Biochemist: The target is a bacterial thioesterase: MSTSLPDVPEVASVFDITVRWSDLDAYAHVNNVQYLRLFEEARVHAFKAWFGQGRDLIDEGMLVVSQAIDYLLPMEFAYAPARVAVWCGGVGGASFELGYAVAGPEGDDTVYARGRVSLVAYDLRQQRPRRLGAEEREALAAVTGPSPVLRSDRSVGGGARGATA

The starting minibinder is: GPDVFFDKKENQLRLFLPSDASIEELAKAFEAFSKAWKKRKGGKLSQADIIMMQAQFYNDNEEAFDNLSEEEEDELWKEVKKILKR

Structure prediction before any mutation:
């Protein structure tokens, strides 16, 4: 990465993700629903980079349980890939949170979208959420930084999460 | 029993317990949550429904799960499996 992206931790992993013509809306901007696809593609690369290749999805699966996204600016089509930054915002027993930012191609450090995704590790064979192992925790710690601040956080502030006893 | 509600913003059923909930309280809450899921899905839950339901239940009650010992959490998930087979 030739320049740092606004409010993206230095530890974040950044991936080039192709934006397809079919991702555009009628105004030639990336369709809002397609940002979730960009997150998913970047997450596949991130998991390979962080946890290694050849993971057994049955025993070591990760499930997306919720996502939140801010659409900051319309992103136009370019012939070069968008850059998607991914990092860890926090880790629980079986859960973790990922932060995302979508930026333009190399040379365009505008951030067009930010996201937060909550995941739970799951063991399909035992049919239960599974605790993250030591190696997974270490890998996530290496890419941990501040969670992105989303507009819903400010306008909704003090939600049910703050009432946990 | 425990209050299960539908969160329109998140488009999902939610149930929150205090962080000091016992395994008995968590199991009872899970039973209520499972019943609400079945009602929403029109009866039988698929394997995919069960997986998502368990993950969402865990995610909404993570502090309570974090306060359990490893042995207590294993016992809870065994009880959950019994509930799902009923």
């Amino acid at each position: 990465m030739s320049t740092s992206l606004p409010d993206v931790p230095e530890v974040a992993s950044v991936f080039d993700i192709t934006v397809r013509w079919s991702d555009l809306d009628a105004y030639a901007h990336v369709n809002n629903v397609q940002y979730l696809r960009l997150f998913e593609e970047a997450r596949v690369h991130a998991f390979k980079a962080w946890f290694g290749q050849g993971r057994d999805l049955i025993d070591e699966g990760m499930l997306v349980v919720s996502q939140a996204i801010d659409y900051l600016l319309p992103m136009e089509f370019a012939y070069a890939p968008a850059r998607v930054a991914v990092w860890c915002g926090g880790v629980g027993g079986a859960s973790f949170e990922l932060g995302y930012a979508v930026a333009g191609p190399e040379g365009d450090d505008t951030v067009y979208a930010r996201g937060r995704v909550s995941l739970v590790a799951y063991d399909l064979r035992q049919q239960r959420p599974r605790r993250l192992g030591a190696e997974e925790r270490e890998a996530l710690a290496a890419v941990t930084g501040p969670s992105p601040v989303l507009r819903s956080d400010r306008s909704v502030g003090g939600g049910a999460r703050g009432a946990t006893a | 029993g425990p209050d299960v509600f539908f969160d329109k913003k998140e488009n999902q059923l939610r149930l929150f317990l205090p962080s000091d909930a016992s395994i008995e309280e968590l199991a009872k809450a899970f039973e209520a949550f499972s019943k609400a899921w079945k009602k929403r899905k029109g009866g039988k839950l698929s394997q995919a429904d069960i997986i998502m339901m368990q993950a969402q239940f865990y995610n909404d009650n993570e502090e309570a799960f974090d306060n359990l010992s490893e042995e207590e959490e294993d016992e809870l998930w065994k009880e959950v499996k019994k509930i799902l087979k009923r």

Structural biologist: All structures and shifts in binding here are computed, and none has been confirmed by measurement.

Biochemist: Which way does Y58L, in the binder's second helix, move binding?

Structural biologist: Neither way appreciably, by prediction, so the starting design stays. Tyrosine hydrogen-bonds to the backbone of target A94 and packs against A94, S95, V120 and P129. Leucine reaches only P129 and R131, but the binder shifts and finds other nonpolar contacts, which may compensate.

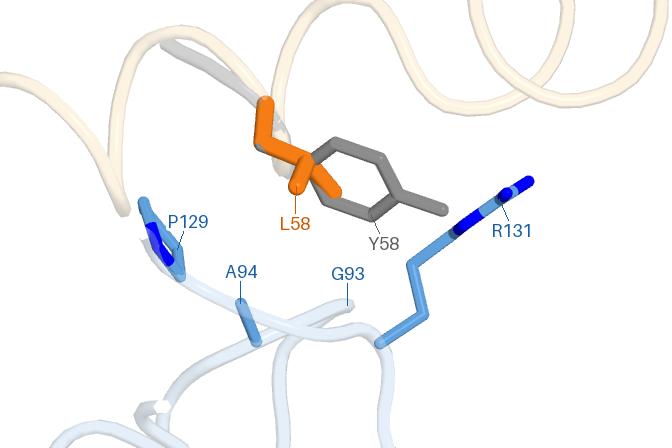
Y58L near target G93, A94, P129 and R131, with the old binder overlaid on the new pose, the old side chain gray, the new orange and target residues blue. The close-ups each come from a single predicted structure, whose polar contacts are dashed; some don't hold up in repeat predictions, and the text doesn't count them.

Biochemist: Does N59F, next door, bind less or more avidly?

Structural biologist: More avidly, as modelled, making it the best design so far. Asparagine touches only target V65, while phenylalanine spreads across V65, S95, S118 and V120. Covering this strand surface with a ring probably outweighs the polar contacts lost elsewhere.

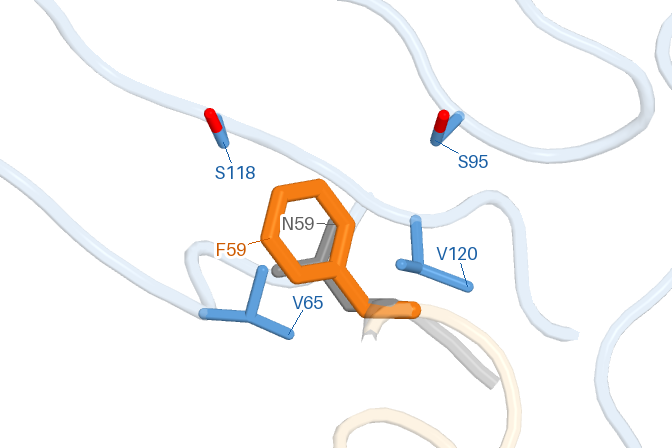
N59F with target V65, S95, S118 and V120.

Biochemist: Would I51L/D74W be preferred over that design?

Structural biologist: No, it is predicted to bind far worse. In the second helix, leucine keeps isoleucine's contact with target Y122 but loses L63. In the third, tryptophan gives up the salt bridge to target R128 and finds no steady partner. Either loss could matter.

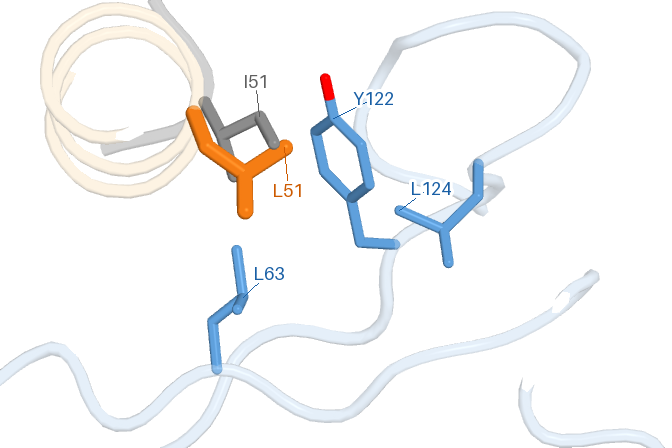
I51L with target L63, Y122 and L124.

Biochemist: Is I51Y alone stronger or weaker?

Structural biologist: Weaker, by prediction, so it is set aside. Tyrosine also holds target Y122 and loses L63, suggesting that isoleucine's branched shape suits the space between them.

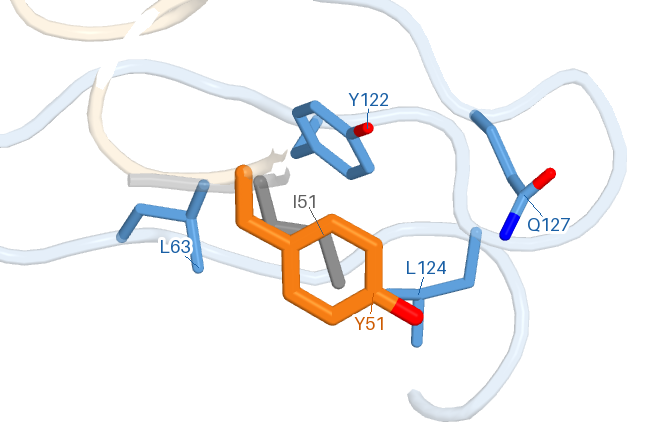
I51Y with target L63, Y122, L124 and Q127.

Biochemist: What direction does binding take with A29G/Y58L?

Structural biologist: Upward in the prediction, and both changes join N59F. Position 29, in the first helix, has no steady target contact before or after. Leucine keeps target A94 and P129 but loses V120 and the backbone hydrogen bond, while binder D66 regains one to target G93. Y58L was neutral earlier, so the gain could reflect its new neighbor F59, the glycine, or both.

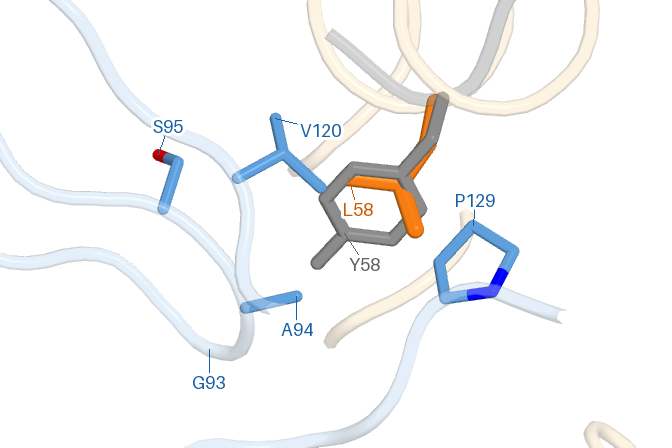
Y58L with target G93, A94, S95, V120 and P129.

Biochemist: Does D74Y bind less or more avidly than the best design so far?

Structural biologist: Far less avidly, as computed, and it is dropped. The salt bridge to target R128 disappears, and tyrosine only grazes target Q126. The binder shifts, and its Q54 loses hydrogen bonds to target Y122 and Q127. The aspartate's charge seems to help anchor the pose.

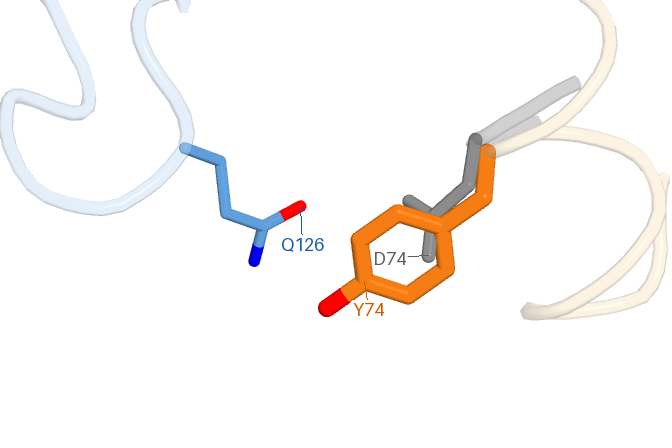
D74Y near target Q126, with the old binder overlaid on the new pose.

Biochemist: Would L68K, in the loop before the third helix, be preferred?

Structural biologist: No, the two are predicted to bind about equally, so leucine stays. Both residues hydrogen-bond to target R131 through their backbone, which probably explains why the side chain matters little.

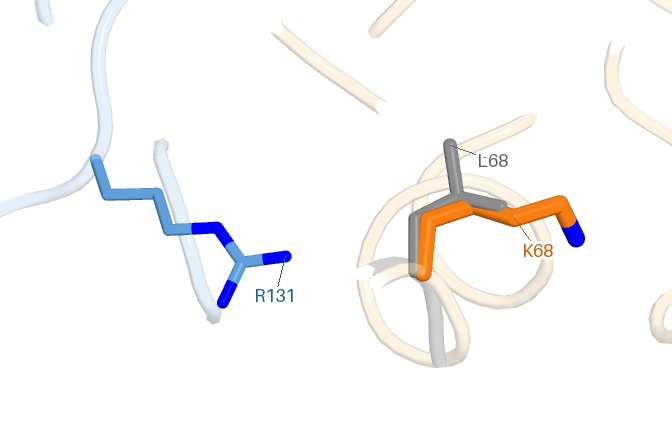
L68K with target R131.

Biochemist: Is M52R/E73D stronger or weaker?

Structural biologist: Stronger, as modelled, and both changes carry forward. Methionine, in the second helix, only brushes target V64 and V65, and arginine makes no steady contact. In the third helix, glutamate forms salt bridges with target R128 and R131, whereas the shorter aspartate keeps the first and just rests against R131. These contacts don't explain the gain.

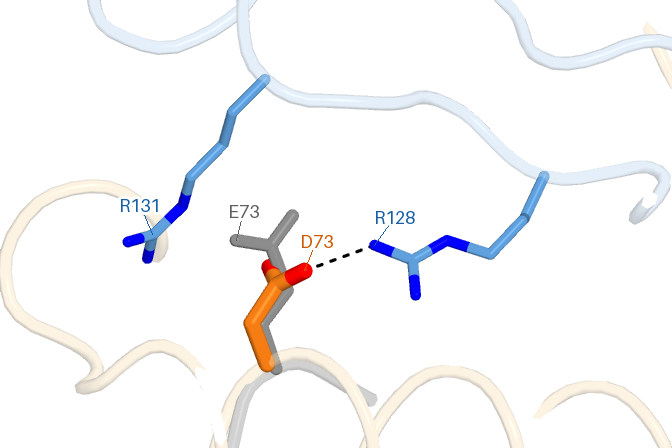
E73D with target R128 and R131.

Biochemist: Which way does binding go with Q54I/L58V?

Structural biologist: Sharply downward, by prediction, so neither is kept. Isoleucine still packs against target Y122 and P129 but cannot make glutamine's hydrogen bonds to Y122 and the Q127 backbone. L58 touches target A94, V120 and P129 in the best design so far, while the shorter valine reaches only P129. Both losses may contribute.

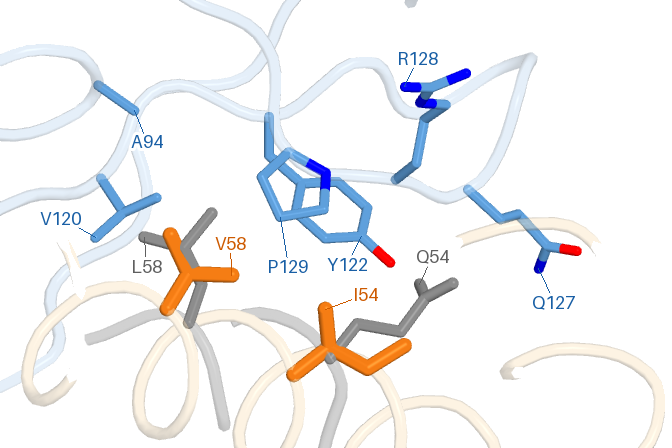
Q54I/L58V with target A94, V120, Y122, Q127, R128 and P129.

Biochemist: Does L58I/F65L bind less or more avidly?

Structural biologist: Much less avidly, as predicted, and it is discarded. Like valine, isoleucine keeps only target P129, and binder Q54 loses its hydrogen bond to target Q127. Position 65, late in the second helix, retains its backbone bond to target R131. Branching close to the backbone may fit poorly at 58, though losing the F65 ring could also cost something.

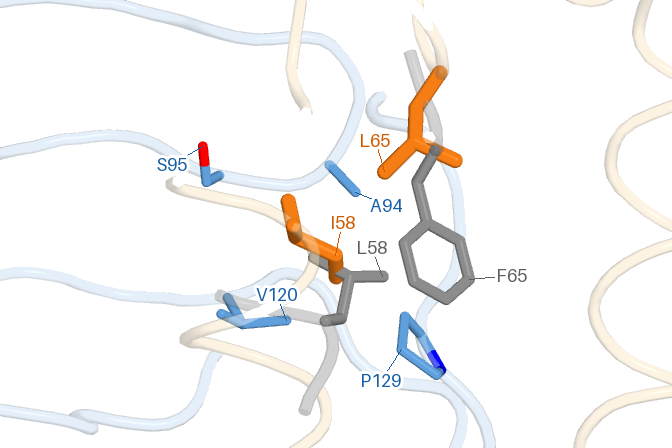
L58I/F65L with target A94, S95, V120 and P129.

Biochemist: Would Q47E/F59R be preferred?

Structural biologist: No, the best design so far is expected to bind better. Position 47, in the second helix, hydrogen-bonds to target Q127 either way. Arginine keeps target V65 and adds a hydrogen bond to S66, but gives up S95, S118 and V120. That lost coverage is the likelier cause, though the changes come together.

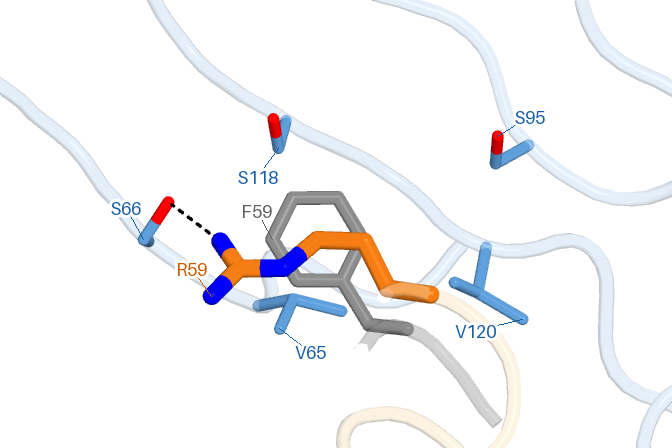
F59R with target V65, S66, S95, S118 and V120.

Biochemist: Is L58W stronger or weaker?

Structural biologist: Weaker in the model, so leucine remains. Tryptophan touches target A94 and P129 but misses V120. Its extra bulk adds no partners and may sit awkwardly beside binder F59.

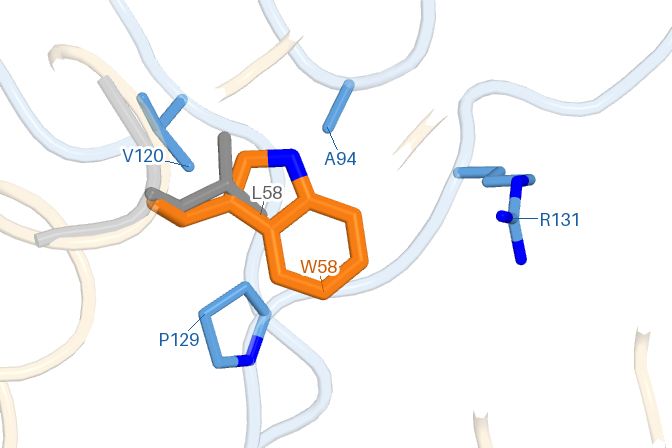
L58W with target A94, V120, P129 and R131.

Biochemist: How does binding move with R52Q/F59H?

Structural biologist: It is predicted to deteriorate greatly, and the pair is dropped. Glutamine merely skims target V64, where arginine had no steady contact. Histidine keeps target V65 and S118 but loses S95 and V120. A smaller, more polar ring plausibly covers this patch less well, although R52Q may share the blame.

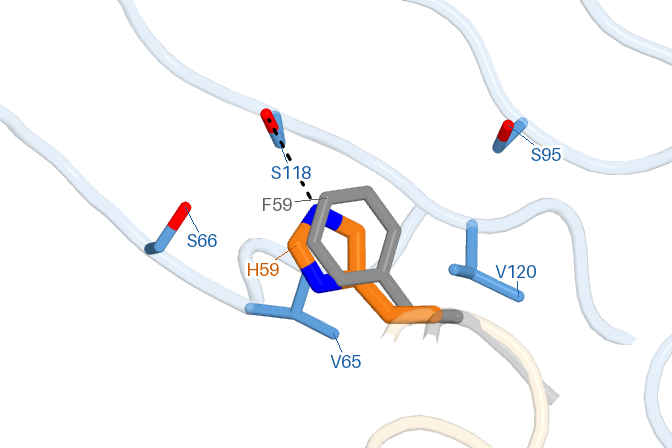
F59H with target V65, S66, S95, S118 and V120.

Biochemist: Does I51S/L58D bind less or more avidly?

Structural biologist: Far less avidly, by prediction, so it goes no further. The binder cannot be placed reliably, leaving its new contacts unknown. Presumably a small polar residue and a charged one poorly replace the nonpolar packing on target L63, Y122, A94, V120 and P129.

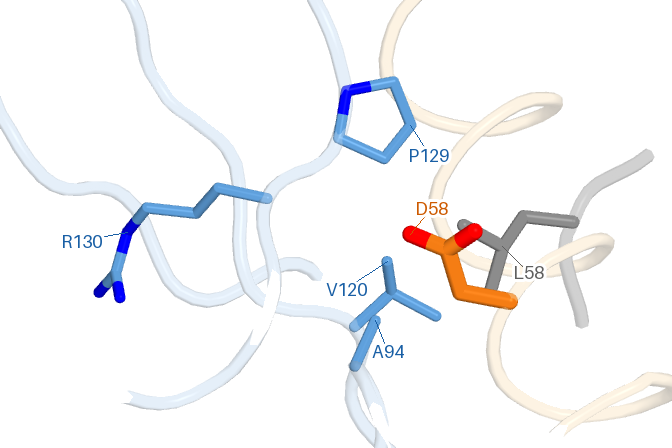
L58D near target A94, V120, P129 and R130, with the variant overlaid on the earlier design's pose.

Biochemist: Would D66T/D74E be preferred?

Structural biologist: No, its computed binding is far worse. Threonine, at the end of the second helix, loses aspartate's hydrogen bond to the target G93 backbone and scarcely meets G93 or R131. Glutamate preserves the salt bridge to target R128. That points toward position 66, but the longer side chain at 74 could also hurt.

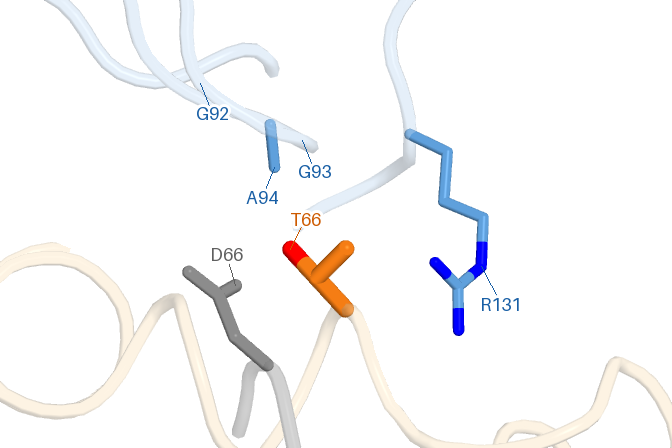
D66T with target G92, G93, A94 and R131.

Biochemist: Which design is best overall?

Structural biologist: A29G/M52R/Y58L/N59F/E73D, which has a confidently modelled interface and is predicted to bind far better than the start. Its sequence is: GPDVFFDKKENQLRLFLPSDASIEELAKGFEAFSKAWKKRKGGKLSQADIIRMQAQFLFDNEEAFDNLSEEEDDELWKEVKKILKR

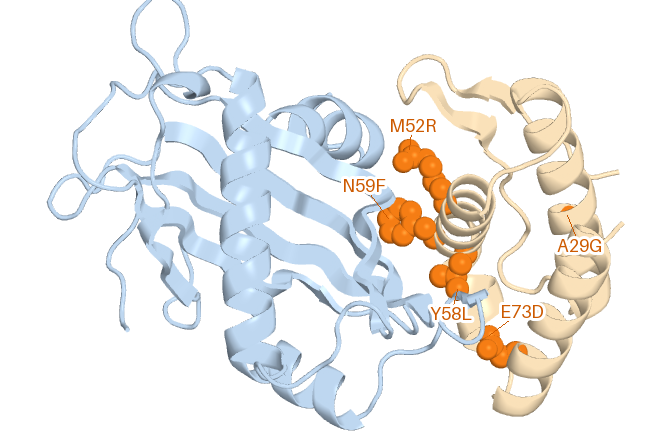
The final complex, with the target pale blue, the binder pale orange and side chains that differ from the start as orange spheres.

Biochemist: What does this target want from a binder?

Structural biologist: The predictions favor nonpolar side chains of the appropriate shape along the second helix: I51 against target L63 and Y122, L58 against A94, V120 and P129, and above all F59 across V65, S95, S118 and V120. Around them, binder Q54 hydrogen-bonds to target Y122 and Q127, and binder E62 and D66 to the backbone around target G93. From the third helix, D73 and D74 pair with target R128, while W77 packs against R128 and P129.

The predictions argue against aromatics at 51 or 74 and tryptophan at 58. Less certainly, since these come from paired changes, they disfavor valine or isoleucine at 58, polar replacements at 51, 58 or 59, and giving up the hydrogen bonds at 54 or 66.